# Design review: an antibody Fv against SD3-1

The target is G-type lectin S-receptor-like serine/threonine-protein kinase SD3-1 from Arabidopsis thaliana.

Target sequence: EIQLGSKLVVGENTLWVSNNGDFALGFFNPPGLLNRFSIGIWFNSNSIPYDQRKVVWVAGAGVVVSDNSSYFELTRNGELVLFDSLLGVPVWNSKTNRFSVSSALLRDDGNLVLLKDREEIVWQSFG

Starting Fv, numbered sequentially along its heavy (H:) and light (L:) chains: VH: QVQLQESGPGLVKPSQTLSLTCSFSGFSLSSRGYYVGWIRQPSGKGLEWLAHIYYSGSTYYNPSLKSRLTISKDTSKNQVSLKITSVTAADTAVYFCARVRYDWFRGYTAMDVWGQGTLVTVSS VL: DIQMTQSTSSLSASVGDRVTITCRASQSISNYLSWYQQKPGKAVKLLIYDASNLETGVPSRFSGSGSGTDYTLTISSLQQEDFATYFCQQYDNYPLTFGQGTKLEIK

Co-folded model of the target and the binder:
Amino acid sequence: EIQLGSKLVVGENTLWVSNNGDFALGFFNPPGLLNRFSIGIWFNSNSIPYDQRKVVWVAGAGVVVSDNSSYFELTRNGELVLFDSLLGVPVWNSKTNRFSVSSALLRDDGNLVLLKDREEIVWQSFG
Amino acid sequence: QVQLQESGPGLVKPSQTLSLTCSFSGFSLSSRGYYVGWIRQPSGKGLEWLAHIYYSGSTYYNPSLKSRLTISKDTSKNQVSLKITSVTAADTAVYFCARVRYDWFRGYTAMDVWGQGTLVTVSS
Amino acid sequence: DIQMTQSTSSLSASVGDRVTITCRASQSISNYLSWYQQKPGKAVKLLIYDASNLETGVPSRFSGSGSGTDYTLTISSLQQEDFATYFCQQYDNYPLTFGQGTKLEIK
Repeated sequence: EIQLGSKLVVGENTLWVSNNGDFALGFFNPPGLLNRFSIGIWFNSNSIPYDQRKVVWVAGAGVVVSDNSSYFELTRNGELVLFDSLLGVPVWNSKTNRFSVSSALLRDDGNLVLLKDREEIVWQSFG
Repeated sequence: QVQLQESGPGLVKPSQTLSLTCSFSGFSLSSRGYYVGWIRQPSGKGLEWLAHIYYSGSTYYNPSLKSRLTISKDTSKNQVSLKITSVTAADTAVYFCARVRYDWFRGYTAMDVWGQGTLVTVSS
Repeated sequence: DIQMTQSTSSLSASVGDRVTITCRASQSISNYLSWYQQKPGKAVKLLIYDASNLETGVPSRFSGSGSGTDYTLTISSLQQEDFATYFCQQYDNYPLTFGQGTKLEIK
């Protein structure tokens, strides 16, 4: 379960992983781009090279950041935010600051969900 | 010590296929971290990137030459090969291979180690 | 395609001089720029990556700066071994492209 304030940063080798390990959420370099990074969810298999893993969801329909200090954060006010540190602006958010989000979860079916009271789904990716 | 060495035919006739091999040591393409790529420099002209290949086998080509280029690797031999079909005098150049620092999570940063280059002349 | 321009093709200098070599991109490249040194008969050497980061093993007299479209390589006190051709290269977008080179010659 992903707590408020949790953060992924471009260039760090960190991922949010489902409980059974089958899905991962993290930054990736979209095919055909240089040094552009999106947040995506993919099937997490150690036998498949990272650049050949199938991405099943992308935040903001493929919006990108361009700097290795950019980040994806579940903010303390309950929003998922993709922030471009070079430009100094958010490029996408979940718009969930009024949803009473307590946590996030990457489910074993690959669906990223934001939870109220650690149980009620108030936002979800589609995957 | 990381080293790359190009080898090629020296002289190729027009319309033939140019085949180049990059042999390297001190690293491998068995795991993430690097591309190996090809760059050329025609006499009196600047450098032109041609292609690079990742440990996964994924390939990237300069679109201006993509229909004529094939890059491939032999991971067990620490070799990367480039073929250029239907060569003309415009393909006369020094050909370099280079290791490219790339990581899925950090991105592309640089061609950090180069070979010394091999001259290929296209002439009748 | 992003064009990289090094407006000075040849530059004369003496040992001990401070030398600045410039590179301009046809569009913003977000500091995704490297500098290389080329000498006849030797492998090309990476000097600077990400516009300003000094590559390990490169002498500290080399430095890089710039942003957006305008970038510079500076050699603070030129040494005999620094006479070479210098290229910039962008990696903001495919295809990867290089400047034409600036040849640094003994005055």

All structures described here, and all gains, losses and ties in binding, are computed estimates rather than measurements.

## Mutant 1: H:R32S

For binding to the target, H:R32S is predicted to be neutral. The CDR-H1 arginine rests against target Y50, whereas serine only grazes target D51. H:Y54 and H:Y55 gain hydrogen bonds to that aspartate and H:L96's light-chain counterpart, L:L96, leaves target L34, so gains and losses may cancel. The starting design remains the template, the best design so far.

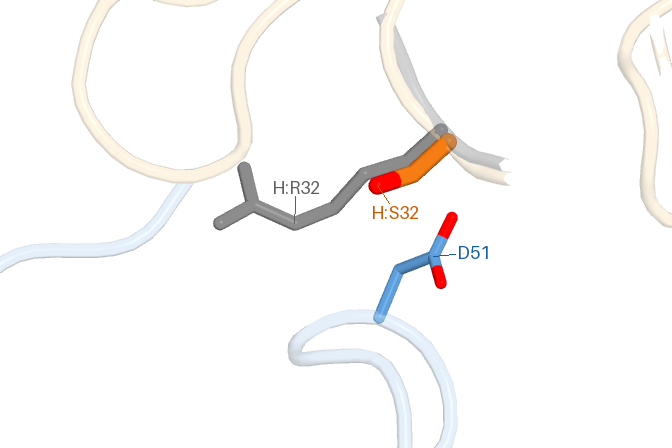
H:R32S beside target D51, with the old binder laid onto the new pose, the old side chain gray, the new one orange and the target blue. In every panel, a dashed line is a polar contact in that particular model; the text counts only contacts that most of the models share.

## Mutant 2: H:R32S/H:H52Y

H:R32S/H:H52Y is a predicted improvement on the target. H:S32 now packs against target D51 and hydrogen-bonds to it, as a hydroxyl readily does with a carboxylate. H:Y54 bonds to the same residue. In CDR-H2, H:Y52 brushes target L34, where histidine had no stable contact. Comparison with mutant 1 points to H:H52Y as the difference in this background, though so faint a contact hardly explains it. This mutant becomes the template.

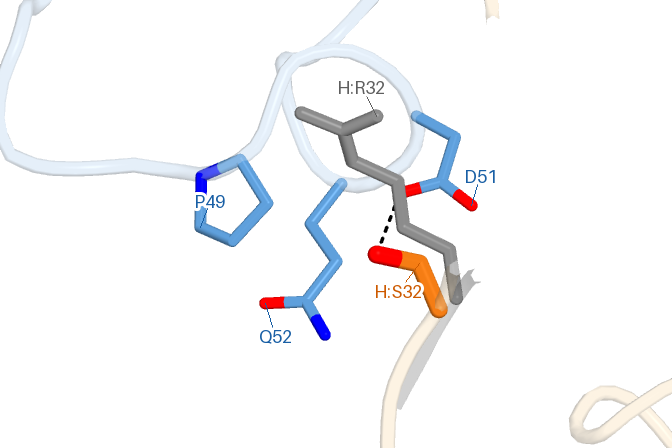
H:R32S near target P49, D51 and Q52, with the old binder laid onto the new pose.

## Mutant 3: H:S32Q/H:Y54T/H:W104A/L:Y94G

Due to H:S32Q/H:Y54T/H:W104A/L:Y94G, the modelled interaction is severely undermined. The mutant cannot be placed reliably on the target, so only the old contacts are informative.

In CDR-H3, H:W104 lies against target F28, W42, Y50, D51 and V55, a largely hydrophobic surface that alanine is too small to cover. H:S32 and H:Y54 hydrogen-bond to target D51, while L:Y94 in CDR-L3 engages target G32 and L34. Losing the tryptophan is a plausible cause, but its share cannot be separated. The template stays.

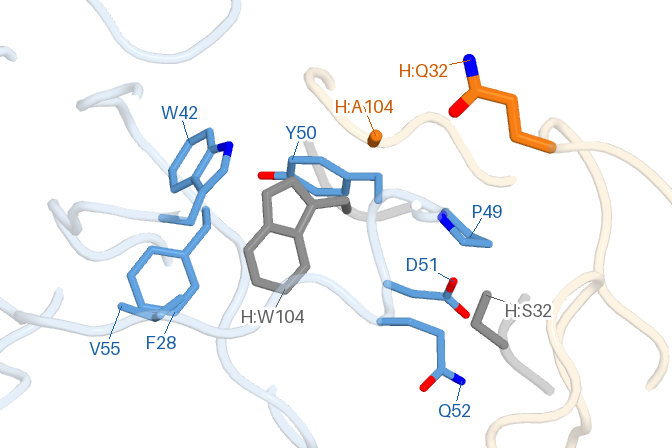
H:W104A and H:S32Q with target F28, W42, P49, Y50, D51, Q52 and V55.

## Mutant 4: H:S31T/H:G33S/H:Y52H/H:S58I/H:Y60S

If we introduce H:S31T/H:G33S/H:Y52H/H:S58I/H:Y60S, we see much tighter predicted binding. In CDR-H1, H:S33 turns a glancing contact with target D51 into a hydrogen bond. In CDR-H2, H:I58 reaches target P31, which serine did not, putting an aliphatic side chain against the nonpolar proline ring.

H:T31 still only skims target Q52, H:H52 drops the faint contact with target L34, and H:S60 gives up most of the packing on target G32. The new contacts may drive the gain, but no edit is isolated. All carry forward into the template.

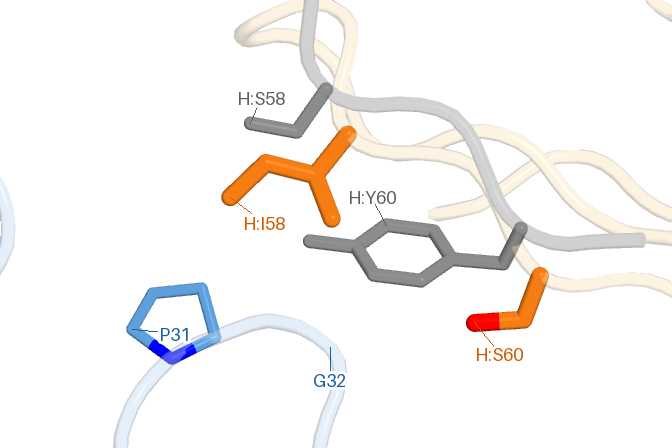
H:Y60S and H:S58I beside target P31 and G32.

## Mutant 5: H:S33G/H:H52Y/H:S60Y

For binding to the target, H:S33G/H:H52Y/H:S60Y is predicted to be detrimental. H:Y60 packs against target G32 and bonds to the backbone of target P31, and H:Y52 grazes target L34. However, H:G33 loses the hydrogen bond to target D51, and H:I58 comes off target P31. These losses seem to outweigh what the tyrosines add, and the template is kept.

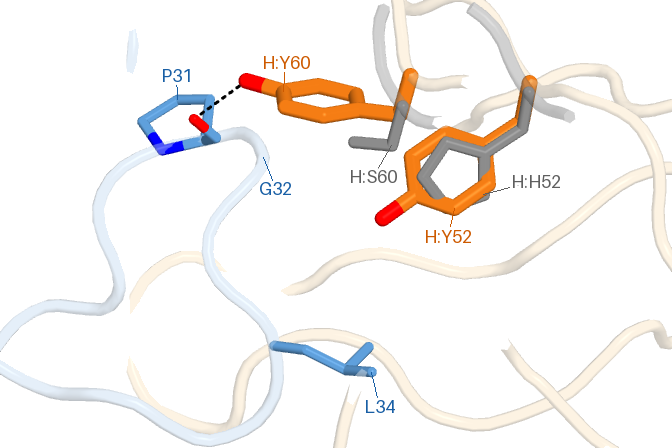
H:S60Y and H:H52Y with target P31, G32 and L34.

## Mutant 6: H:S33G/H:R106Q/L:Y94W

H:S33G/H:R106Q/L:Y94W is a slight predicted impairment on the target. L:W94 keeps the tyrosine's bond to the backbone of target G32 and its contact with target L34, but no longer packs against that glycine. H:G33 gives up the bond to target D51. In CDR-H3, H:Q106 makes only marginal contacts, like the arginine before it. Either lost interaction could explain the dip, and the template stands.

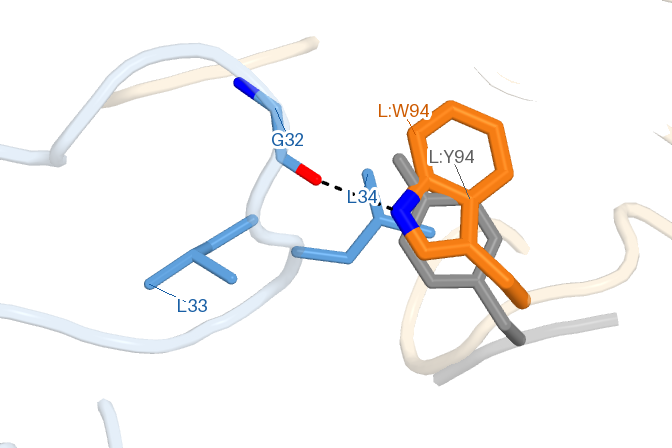
L:Y94W beside target G32, L33 and L34.

## Mutant 7: H:S32T/H:S33G/H:R106Q

With H:S32T/H:S33G/H:R106Q, the modelled interaction is essentially undisturbed. H:G33 again loses the bond to target D51, but H:T32 supplies one and also meets target P49, where this template's H:S32 has no stable contact. H:Q106 bonds to target N13 and the backbone of target G11. Neighboring CDR-H1 hydroxyls may be able to stand in for each other, although the glutamine could also be compensating. The edits are not carried forward.

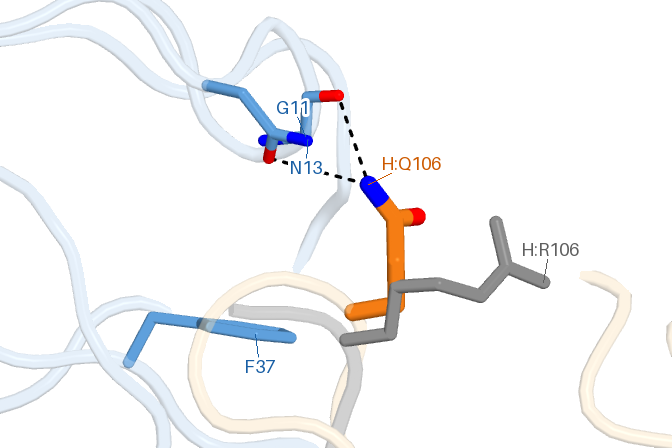
H:R106Q with target G11, N13 and F37.

## Mutant 8: H:T31Y

If we introduce H:T31Y, we expect steady binding. Threonine only skims target Q52, and tyrosine forms a hydrogen bond to it through the backbone. The ring finds no packing partner, which probably explains why the extra bulk brings nothing. The template keeps H:T31.

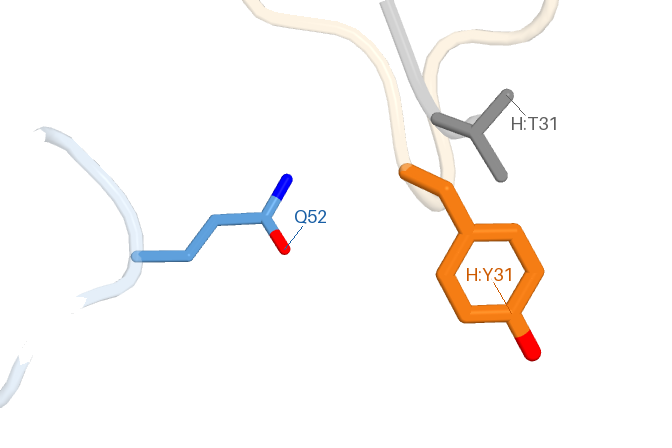
H:T31Y beside target Q52.

## Mutant 9: H:S33G/H:S60N/H:V100I

For binding to the target, H:S33G/H:S60N/H:V100I is predicted to be slightly beneficial. H:N60 packs against target G32 and bonds to its backbone, which serine scarcely reached. An amide suits a glycine, whose only polar groups are in the main chain.

H:G33 loses its bond to target D51, but H:S32 bonds to that residue in this mutant. In CDR-H3, neither H:V100 nor H:I100 holds a target contact. The asparagine is the most visible explanation, though it is not tested alone. This mutant becomes the template.

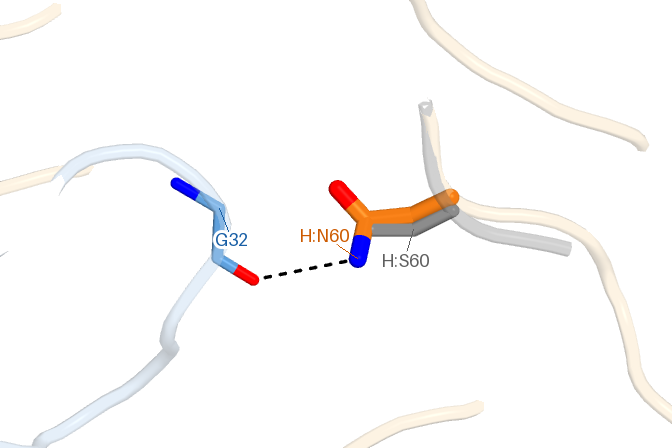
H:S60N beside target G32.

## Mutant 10: H:Y35W/L:D92N

H:Y35W/L:D92N is a predicted wash on the target. In CDR-H1, H:W35 trades a hydrogen bond to the backbone of target G32 for packing against target P31 and G32. In CDR-L3, L:N92 keeps the bond to target N35 but loses the packing. Elsewhere, H:Y54 and H:Y55 gain packing while H:S32, H:N60 and H:Y102 lose some. The exchange appears even, and the template is unchanged.

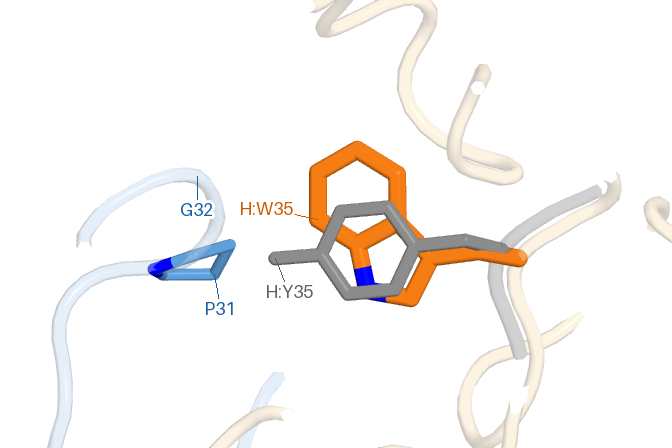
H:Y35W beside target P31 and G32.

## Mutant 11: H:I100V/L:S34N/L:D92N

Due to H:I100V/L:S34N/L:D92N, the modelled interaction is slightly undermined. The first two positions have no stable target contact before or after, and L:N92 again keeps only the hydrogen bond to target N35. H:S32 lets go of target D51 and L:Y94 loses packing on target G32, while the CDR-H1 backbone gains bonds to target D51 and Q52. The cost may therefore come indirectly, from a small shift in fit. The template stays.

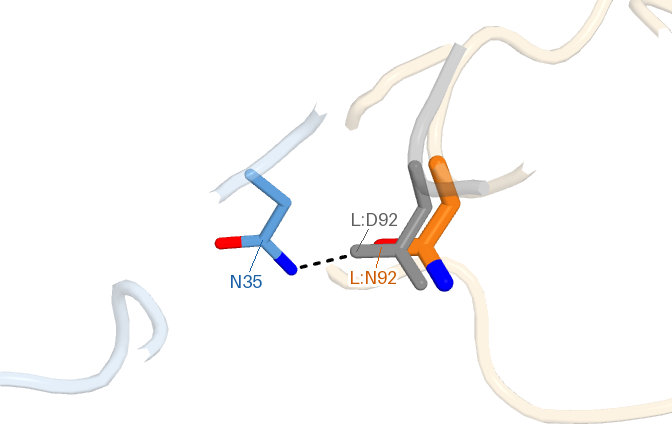
L:D92N beside target N35.

## Mutant 12: L:Y32L

If we introduce L:Y32L, predicted binding holds steady. In CDR-L1, leucine preserves packing against target N35 but loses the tyrosine's packing and hydrogen bond with target D67. Around target D51, H:Y54 and H:Y55 gain contact as H:Y102 loses it. Either the tyrosine's bond is worth little or these adjustments offset it. The template keeps L:Y32.

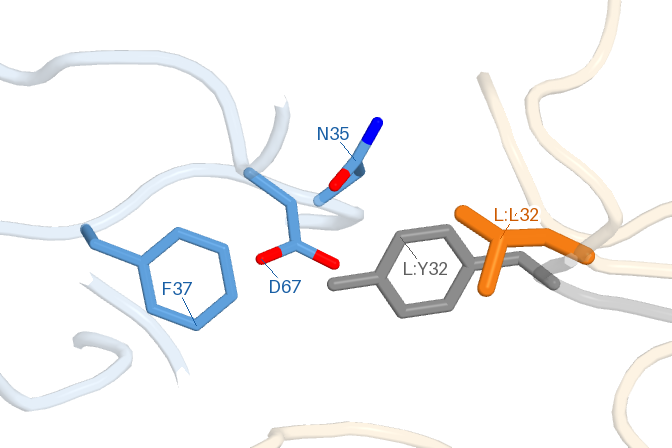
L:Y32L with target N35, F37 and D67.

## Mutant 13: H:Y102T/L:S30L

For binding to the target, H:Y102T/L:S30L is predicted to be slightly detrimental. In CDR-H3, H:Y102 bonds to the backbone of target N29 and lies against target N29, P31 and D51. The shorter threonine keeps none of this, and H:S32 and H:Y54 also lose their bonds to target D51. New packing of L:L30 in CDR-L1 against target D67, with new backbone bonds at target D51, may soften the loss. Neither edit is kept.

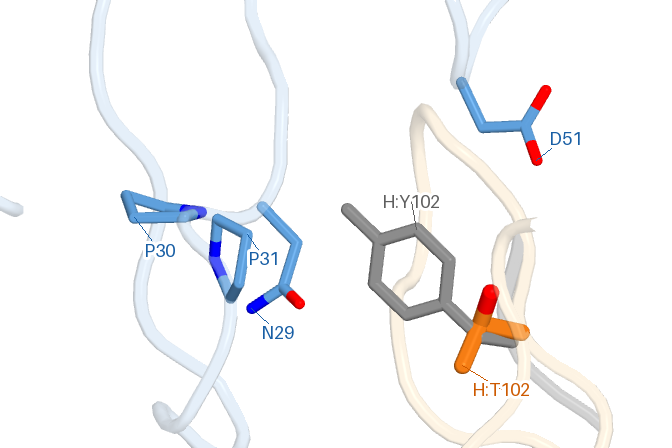
H:Y102T with target N29, P30, P31 and D51.

## Mutant 14: H:S30T/H:I100V/L:D92N

H:S30T/H:I100V/L:D92N comes out as a predicted wash on the target. Neither heavy-chain position has a stable target contact before or after. L:N92 retains the bond to target N35 without the packing, and H:N60 loses packing on target G32. Mutant 11 shares H:I100V/L:D92N, so its dip may trace to L:S34N, unless H:S30T compensates here. The template is unchanged.

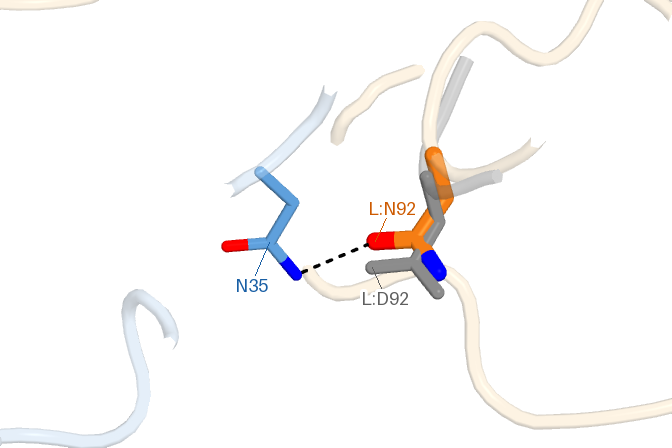
L:D92N next to target N35.

## The resulting design and what the target favors

The best design is mutant 9, which is predicted to bind far better than the starting Fv. Its net edits are H:S31T/H:R32S/H:S58I/H:Y60N/H:V100I.

Final sequence: VH: QVQLQESGPGLVKPSQTLSLTCSFSGFSLSTSGYYVGWIRQPSGKGLEWLAHIYYSGITNYNPSLKSRLTISKDTSKNQVSLKITSVTAADTAVYFCARIRYDWFRGYTAMDVWGQGTLVTVSS VL: DIQMTQSTSSLSASVGDRVTITCRASQSISNYLSWYQQKPGKAVKLLIYDASNLETGVPSRFSGSGSGTDYTLTISSLQQEDFATYFCQQYDNYPLTFGQGTKLEIK

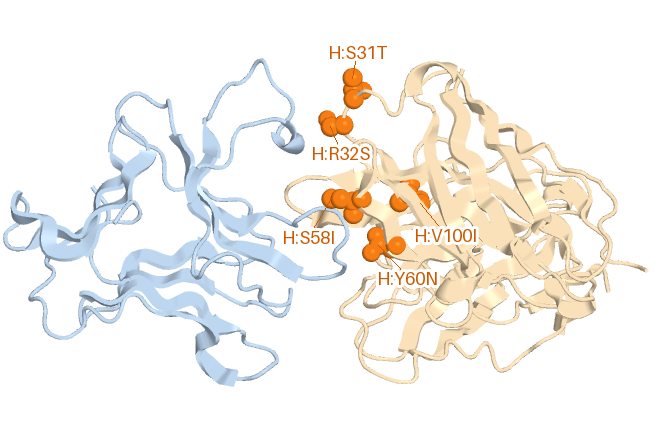
The whole final complex, with the target pale blue, the binder pale orange and side chains that differ from the start as orange spheres.

The predictions favor an aromatic CDR-H3 at the center of the interface. H:W104 covers the patch around target F28, W42 and Y50, and H:Y102 spans target N29, P31 and D51. H:F105 lies against target N13, L15, W42 and Y50, and H:Y108 against target L34, though neither is varied here.

Around that core, they favor hydrogen-bond donors for target D51, namely H:Y54 and a small hydroxyl side chain at H:32 or H:33. The target loop from P31 to L34 is suited by an aliphatic residue at H:58, a compact amide at H:60 and tyrosine at L:94. There is more latitude at H:31 and L:32 and, in the combinations tried, at H:35, H:106 and L:92.

The predictions argue most strongly against stripping the rings from H:Y54, H:W104 and L:Y94 together. Mutants that shorten H:Y102, restore tyrosines at H:52 and H:60 alongside H:I58, or carry L:S34N also fare worse, although each includes other edits.